# Substitutions at the interface of a nanobody and a Spodoptera MD-2-related protein

The starting design is a nanobody (VHH) modelled against loops and a neighbouring strand of the MD-2-related lipid-recognition domain-containing protein from Spodoptera. All structures and binding effects here are computed, not measured.

Target: MLRVVAYVCALLALAHGQTTNVQSCTFHNGPLPINTYIEGCVNPPCVFPLRQDPVINIKFRAPHAVQRMTSFATAFLFVAIPYPLGEAAQTCNYLANSSCPLDEGEVVQYSLNMFIESTIPAGVSLPIEFRIVDDNNNALVCLRVPITTAAPLSSDMLAGSASGV

Starting design: QLQLVESGGGLVQAGGSLRLSCTASGSAYRMGWFRQGPGKEREFVASIGLKDGEIYYVDSVKGRFTISRDNAKNTLYLQMNSLKSEDTAVYYCAARVLNRGSQGWHWGKGTRVTVSS

Predicted starting complex, target first:
């Protein structure tokens, strides 16, 4: 079964609504989103080059009215390591198709661009769990995805972007 | 630094049309329109991805509003047709800037739209 899957994935990218094959969380709890698309990635492990901003798109349905949300990323490199999202942790400010507060049943598209710091080791394969919680700590979504960090494309550009924090 | 300048607001009768424009002075990954009506919270209206062309609308404007972009002029448009009194609001142009770190929406100053009965 064949090279057909690869062609279908490419056609879906051209047509609309691409999908990354993510897993249910195993460390944290929470339901899978309706769809996850990490740009450039259909079948994990997803390649995250240092000093790049992979865009993680998470589509989910609000299971109840939601006033505020917080996003978390956790990397599993021997131990669970929280990866700070900074302002992007404020989920309501990163919705592409809606604004908080959300109504019950509302479908939203969260777009996270996540800068990969130069201090992170390149060439390492590890799972990351992304989750979104409401202001009562109810898990709205959780997904797990294997990634591989990669060397940056230009050594001169690596030194410049990390210092801009 | 990204700068967003809206224009095209005004007074219009219900059932009428207006076209809003937003000129950006920088690069954006996604642009859109939000609005804030009297005594209400800011509401998402529409957005368009500048790389992927993906468009979203809030349900209350679907079929009536059209978002579009002129790539050459770096200008965003919102065509508003079949206007209703509940569309009265200050309309804000908004943009997401990918290359300036992980930031939420940047806002323009807004342009006022008043729909009279």
């Amino acid at each position: 079964m064949l090279r057909v899957v690869a062609y279908v994935c490419a056609l879906l990218a051209l047509a609309h609504g691409q999908t990354t094959n993510v897993q249910s969380c195993t460390f944290h709890n929470g339901p899978l989103p309706i769809n996850t698309y990490i740009e450039g990635c259909v079948n994990p492990p997803c390649v995250f080059p240092l000093r790049q901003d992979p865009v993680i798109n998470i589509k989910f349905r609000a299971p109840h009215a939601v006033q505020r949300m917080t996003s978390f990323a956790t990397a599993f490199l021997f131990v669970a390591i929280p990866y700070p999202l900074g302002e992007a942790a404020q989920t309501c400010n990163y919705l592409a198709n809606s604004s908080c507060p959300l109504d019950e049943g509302e479908v939203v598209q969260y777009s996270l661009n996540m800068f990969i710091e130069s201090t992170i080791p390149a060439g390492v394969s590890l799972p990351i769990e992304f989750r979104i919680v409401d202001d009562n700590n109810n898990a709205l979504v959780c997904l797990r995805v294997p990634i591989t960090t990669a060397a940056p494309l230009s050594s001169d550009m690596l030194a410049g972007s990390a210092s801009g924090v | 630094q990204l700068q967003l300048v809206e224009s095209g607001g005004g007074l219009v009768q219900a059932g009428g049309s207006l076209r809003l424009s937003c000129t950006a002075s920088g690069s954006a990954y996604r642009m859109g329109w939000f609005r804030q009506g009297p005594g209400k919270e800011r509401e998402f209206v529409a957005s368009i991805g500048l790389k992927d062309g993906e468009i979203y609308y809030v349900d209350s404007v679907k079929g009536r509003f059209t978002i579009s972009r002129d790539n050459a002029k770096n200008t965003l448009y919102l065509q508003m047709n079949s206007l209703k009194s509940e569309d009265t609001a200050v309309y804000y142009c908004a943009a997401r800037v990918l290359n300036r770190g992980s930031q939420g929406w940047h806002w323009g100053k807004g342009t006022r739209v008043t729909v009279s009965s």

Numbering is sequential along each chain and follows no antibody scheme. Binder Arg30, Phe44, Ser47 and Tyr56 gather around the target loop from Ala96 to Ser99. Binder Arg96 and Ser102 through Gly104 meet target Tyr94, while binder Trp105 hydrogen-bonds to the backbone of target Leu95.

## 1. L98F/S102L

Binder Leu98 grazes target Asp53, Val55 and Asn113, and binder Ser102 hydrogen-bonds to target Tyr94 and Asn113. The L98F/S102L variant is predicted to be a far worse binder than the starting design, which is retained. No reliable pose emerges. Crowding or loss of the serine hydroxyl could be responsible, but the two substitutions cannot be separated.

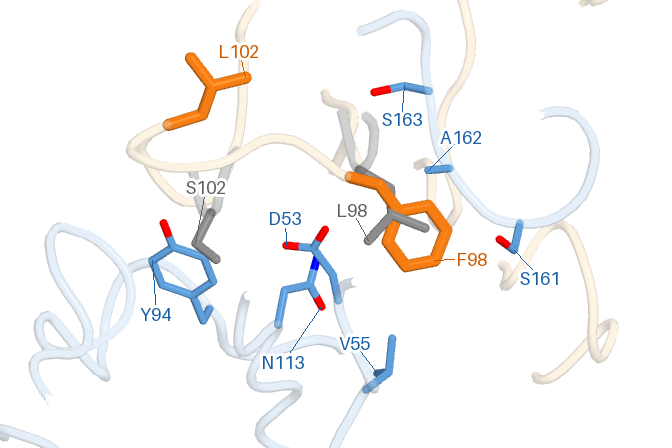
L98F/S102L, with old side chains in gray, new ones in orange and target residues, including Asp53, Val55, Tyr94 and Asn113, in blue. The close-ups each come from a single predicted structure, whose polar contacts are dashed; a bond that most other predictions lack is treated as absent in the text.

## 2. E54R/G104L

Binder Glu54 has no stable target contact, whereas the Gly104 backbone hydrogen-bonds to target Tyr94. Against the starting design, E54R/G104L is predicted to bind far worse and is dropped. The variant cannot be placed with confidence. Leucine may not fit where glycine sits, although the charge reversal could also contribute.

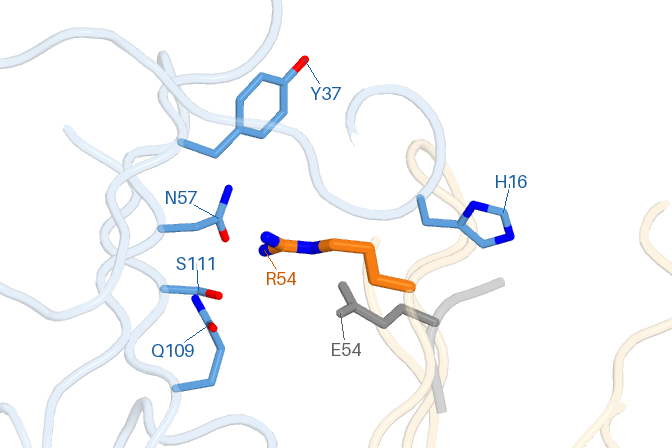
E54R, shown with target Tyr37, Asn57, Gln109 and Ser111.

## 3. G104Y

This trial changes only binder Gly104, the backbone partner of target Tyr94. With G104Y introduced, predicted affinity falls sharply, and the starting design stays. No dependable pose remains. The position probably needs glycine's small size or backbone freedom to approach the target.

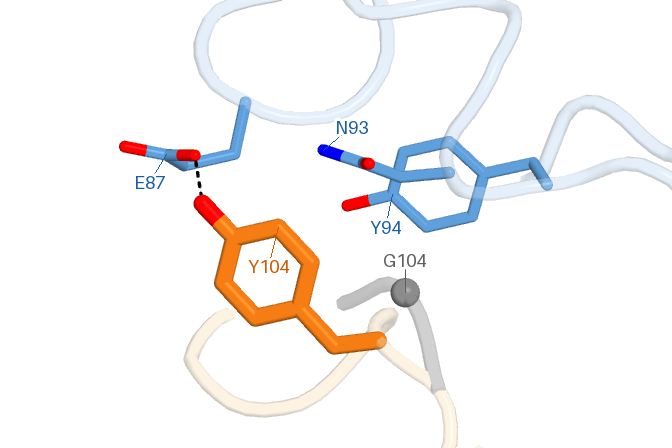
G104Y, shown with target Glu87, Asn93 and Tyr94.

## 4. N99G

Binder Asn99 makes no lasting contact with the target. Modelling of N99G gives greatly improved binding, making this the best design so far. The Gly99 backbone hydrogen-bonds to target Asp53, binder Leu98 settles against the same aspartate, and binder Arg100 gains a salt bridge with target Glu117. Binder Gln103 loses its bond to target Tyr94. Glycine plausibly allows a loop shape that brings its neighbours into contact.

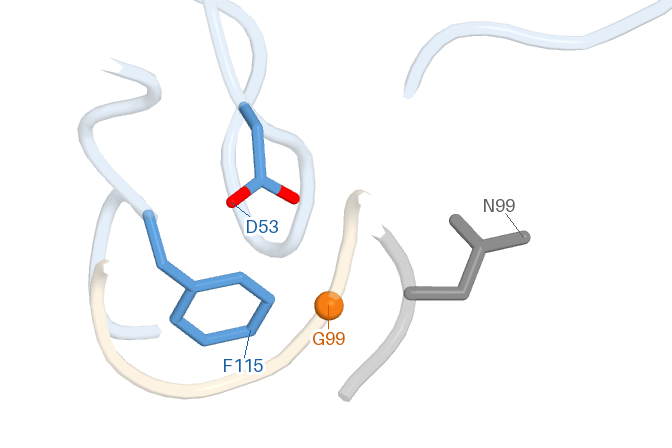
N99G, shown with target Asp53 and Phe115.

## 5. R96K/S102V

Binder Arg96 rests on target Tyr94 and hydrogen-bonds to Ser111 and Asn113, while binder Ser102 bonds to target Tyr94 and Asn113. Predicted binding moves steeply downward with R96K/S102V, and the pair is discarded. No pose is trustworthy. Lysine has a less extensive hydrogen-bonding group and valine lacks a hydroxyl, so either may disrupt this polar network.

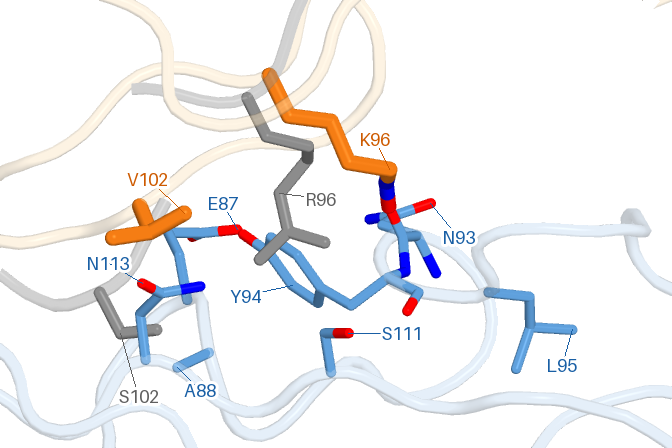
R96K/S102V, shown with target Tyr94, Ser111 and Asn113.

## 6. R100I

Binder Arg100 lies against target Phe115 and pairs with Glu117. If the binder takes on R100I, its engagement is expected to be severely impaired, so arginine stays. Isoleucine finds no consistent partner, probably because it lacks the reach and charge that this loop arrangement uses.

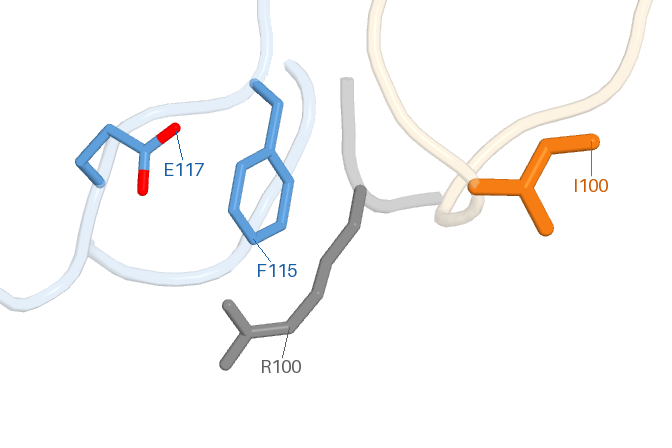
R100I, shown with target Phe115 and Glu117.

## 7. L50V/V97H

Binder Leu50 has no persistent target contact, and the Val97 backbone hydrogen-bonds to target Asn113. The L50V/V97H variant is predicted to be a better binder than the best design so far and replaces it. Val50 likewise lacks a partner, and His97 keeps the backbone bond. Binder Gln103 now touches target Glu87 and binder Trp105 gains a backbone bond with target Asn93, while binder Ser102 loses its bond to the target Asn113 backbone. The gain may be indirect and cannot be assigned to either substitution.

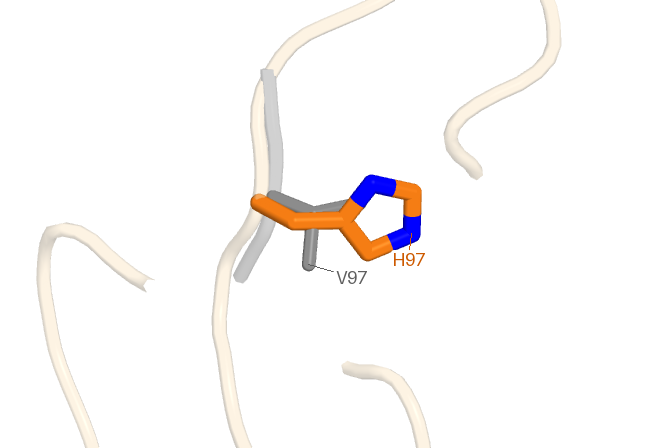
V97H, with no target residue near enough to be drawn.

## 8. R100S/G104R

Binder Arg100 contacts target Phe115 and Glu117, close to the like charge of target Arg51, and binder Gly104 bonds to target Tyr94. Relative to the best design so far, R100S/G104R has far worse computed binding and is set aside. The complex has no convincing pose. Bulk at position 104 is a likely cause, though removing Arg100 may add to it.

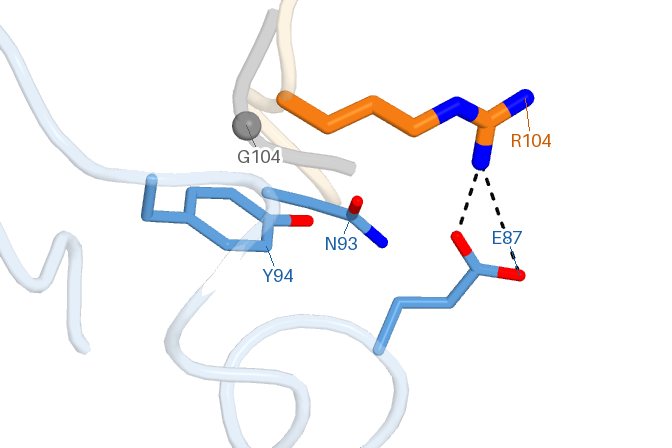
G104R, shown with target Glu87, Asn93 and Tyr94.

## 9. R96S

Binder Arg96 leans on target Tyr94 and hydrogen-bonds to Ser111 and Asn113. With R96S introduced, predicted affinity falls, and the substitution is not kept. Serine holds no regular contact. Binder Tyr29 and Leu98 let go of target Asn113 and Asp53, respectively, although binder Arg100 gains a backbone bond to that aspartate. Serine appears too short to reach the tyrosine.

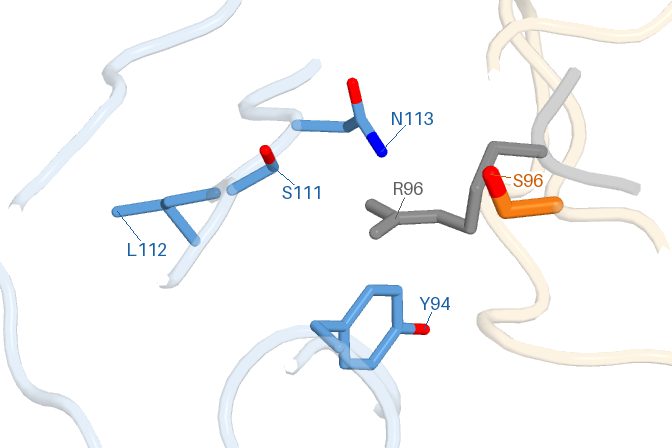
R96S, shown with target Tyr94, Ser111, Leu112 and Asn113.

## 10. R96L/Q103K

Binder Arg96 contacts target Tyr94, Ser111 and Asn113, and binder Gln103 lies against target Glu87. The model predicts improved binding for R96L/Q103K, which becomes the best design so far. Leu96 keeps the packing against target Tyr94 without arginine's hydrogen bonds, and Lys103 stays on target Glu87.

The pose shifts. Binder Tyr29 trades target Asn113 for hydrogen bonds to Glu39 and Asn57, binder Leu98 reaches target Val55, and binder Tyr56 leaves target Gln109. Nonpolar packing may matter more than hydrogen bonding at position 96, and lysine may suit the nearby negative charge, but neither substitution is tested alone.

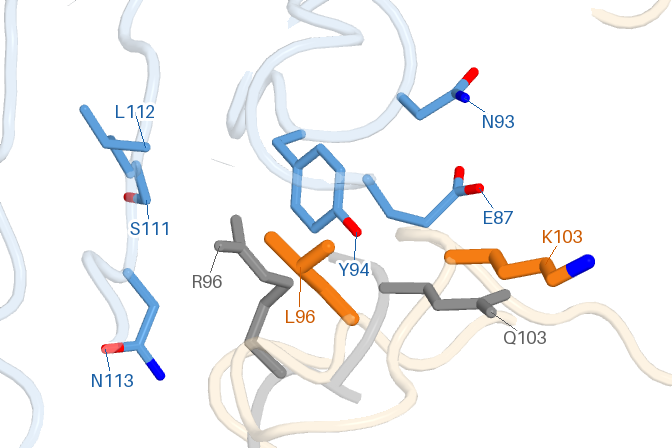
R96L/Q103K, shown with target Glu87, Tyr94, Ser111 and Asn113.

## 11. G104Y

In the shifted pose, binder Gly104 still bonds to target Tyr94. G104Y sends predicted binding sharply downward, and glycine is retained. Again no secure pose is found, suggesting that the rearranged interface has no more room for tyrosine than before.

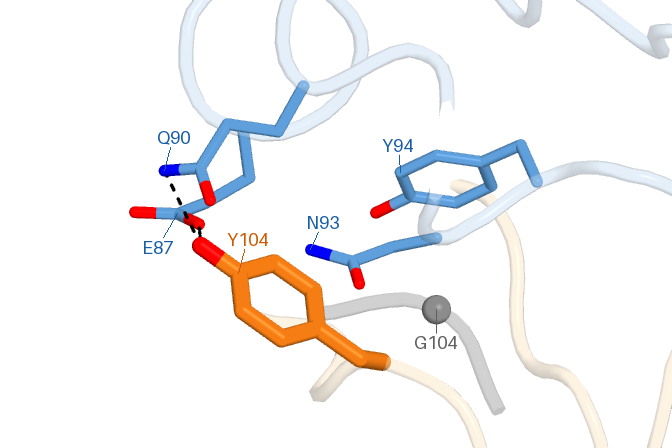
G104Y, shown with target Glu87, Gln90, Asn93 and Tyr94.

## 12. L98I/R100S

Binder Leu98 contacts target Val55, Tyr94, Ser111 and Asn113. Binder Arg100 now forms a salt bridge with target Asp53, touches Phe115 and bonds to the Ile116 backbone. If the binder takes on L98I/R100S, its engagement is expected to be roughly preserved, and the best design so far is unchanged.

Ile98 sits against target Asp53, while Ser100 has no stable partner. The pose moves, and binder Tyr29 switches from target Glu39 and Asn57 to Ser111 and Asn113. This rearrangement may offset the missing arginine, though the contacts do not fully explain the contrast with R100I.

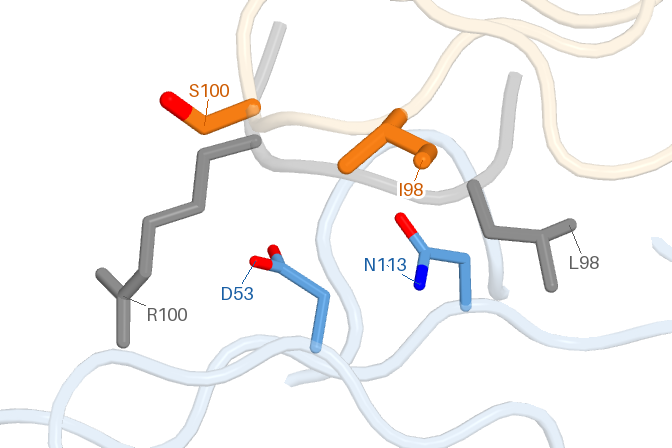
L98I/R100S, shown with target Asp53 and Asn113, with the old binder laid onto the new pose.

## 13. K51L/G104I

Binder Lys51 lacks a regular target contact, and Gly104 bonds to target Tyr94. The K51L/G104I variant is predicted to be a far worse binder than the best design so far and is dropped. Its placement is uncertain. Isoleucine at position 104 is the likelier cause, given G104Y, but is not isolated here.

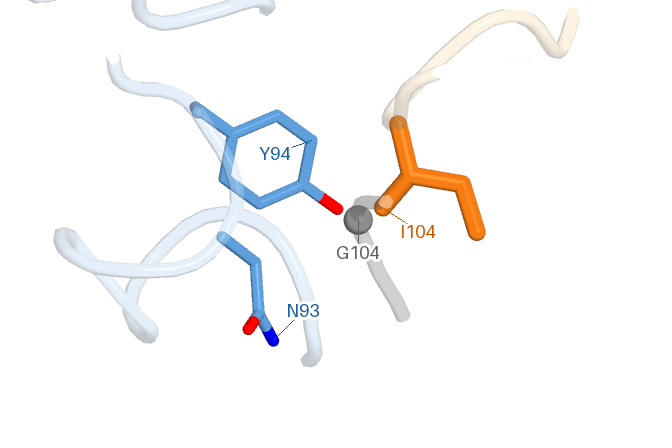
G104I, shown with target Asn93 and Tyr94.

## 14. R30S/Y56S

Binder Arg30 and Tyr56 both cover target Ala96, and the tyrosine also meets target Asn97. Compared with the best design so far, R30S/Y56S has far worse predicted binding and is not adopted. No reliable pose results. Two short serines probably leave too little surface against this loop.

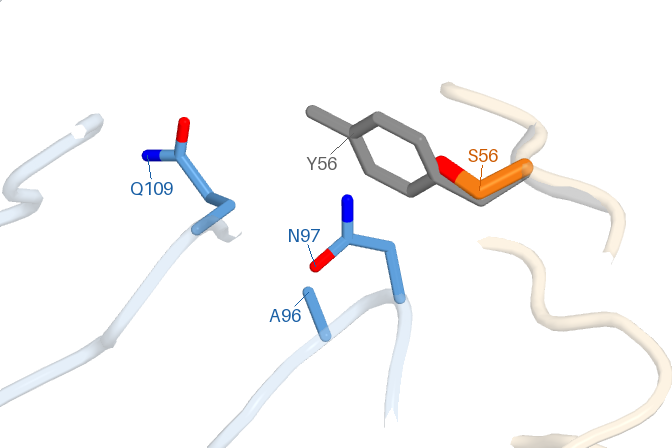
Y56S, shown with target Ala96, Asn97 and Gln109, with the variant laid onto the earlier design's pose.

## 15. Y56M/W105S

Binder Tyr56 rests against target Ala96 and Asn97, and binder Trp105 hydrogen-bonds to the backbones of target Asn93 and Leu95. With Y56M/W105S introduced, predicted affinity falls steeply, and neither substitution is kept.

Met56 preserves the packing and adds target Gln109, while Ser105 bonds to target Asn93 but not Leu95. Binder Phe34 gains target Ser98, but binder Phe44 loses its contacts with target Ala96, Ser98 and Ser99. Removing one or both aromatic side chains may loosen the fit around this loop.

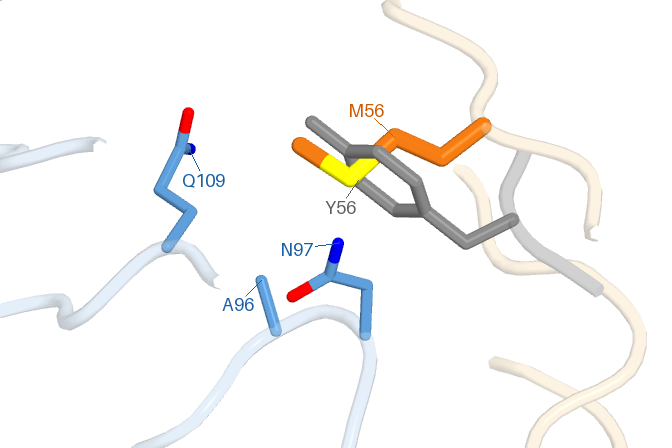
Y56M, shown with target Ala96, Asn97 and Gln109.

## 16. R30G/K103V

Binder Arg30 touches target Ala96, and binder Lys103 touches target Glu87. Modelling of R30G/K103V gives greatly impaired binding, so the pair is rejected. The pose is unresolved. Both substitutions shorten a contacting side chain and remove a positive charge, so either could account for the loss.

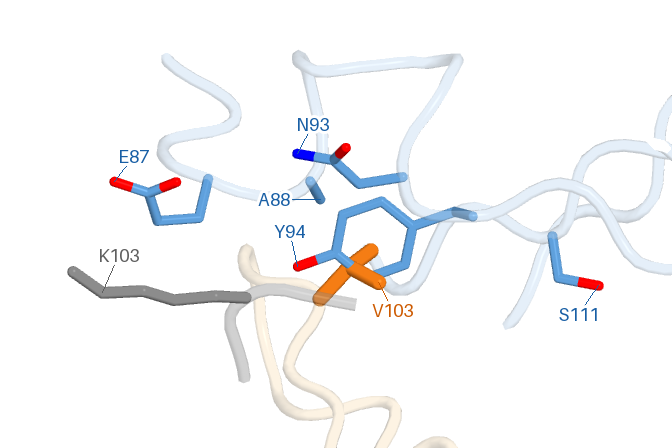
K103V, shown with target Glu87, Ala88, Asn93 and Tyr94, with the variant laid onto the earlier design's pose.

## 17. Y56S/G104V

Binder Tyr56 covers target Ala96 and Asn97, and binder Gly104 bonds to target Tyr94. Predicted binding turns strongly downward with Y56S/G104V, leaving the best design so far in place. No credible pose is obtained. Lost aromatic packing and crowding at position 104 are both plausible causes.

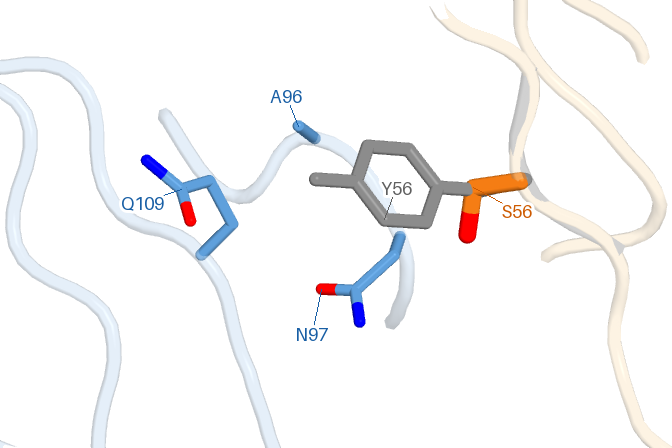
Y56S, shown with target Ala96, Asn97 and Gln109, with the variant superposed on the earlier design's pose.

## The best design and what the predictions favor

The best design overall comes from trial 10, carries L50V/R96L/V97H/N99G/Q103K and is predicted to bind far better than the start, with a confidently modelled interface.

Final design: QLQLVESGGGLVQAGGSLRLSCTASGSAYRMGWFRQGPGKEREFVASIGVKDGEIYYVDSVKGRFTISRDNAKNTLYLQMNSLKSEDTAVYYCAALHLGRGSKGWHWGKGTRVTVSS

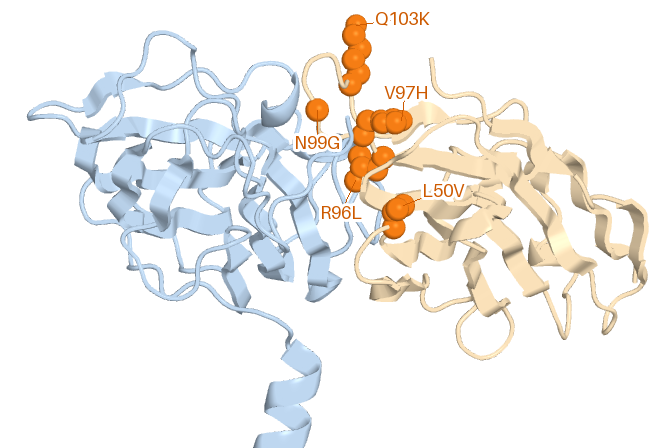
The whole final complex, with the target in pale blue, the binder in pale orange and side chains that differ from the start as orange spheres.

The predictions favor a binder that closely follows the target from Asn93 to Ser99. Binder Arg30 and the aromatic Phe44 and Tyr56 supply packing there, while Ser47 and Trp105 hydrogen-bond to the target backbone. Around target Tyr94, the favored binder has a side chain long enough to pack at position 96, a nonpolar Leu98, a small polar Ser102 and glycine at 104.

Glycine at binder position 99 gives the clearest single predicted gain, probably by letting the loop approach target Asp53. Binder Arg100 pairs with that aspartate, binder Lys103 lies against target Glu87, and binder Tyr29 hydrogen-bonds to target Glu39 and Asn57.

The predictions argue most clearly against bulk at binder position 104, serine at 96 and isoleucine at 100, although serine at 100 is tolerated alongside L98I. They also disfavor nonpolar replacements at 102 and smaller side chains at 30, 56 and 105, but that evidence comes only from paired substitutions.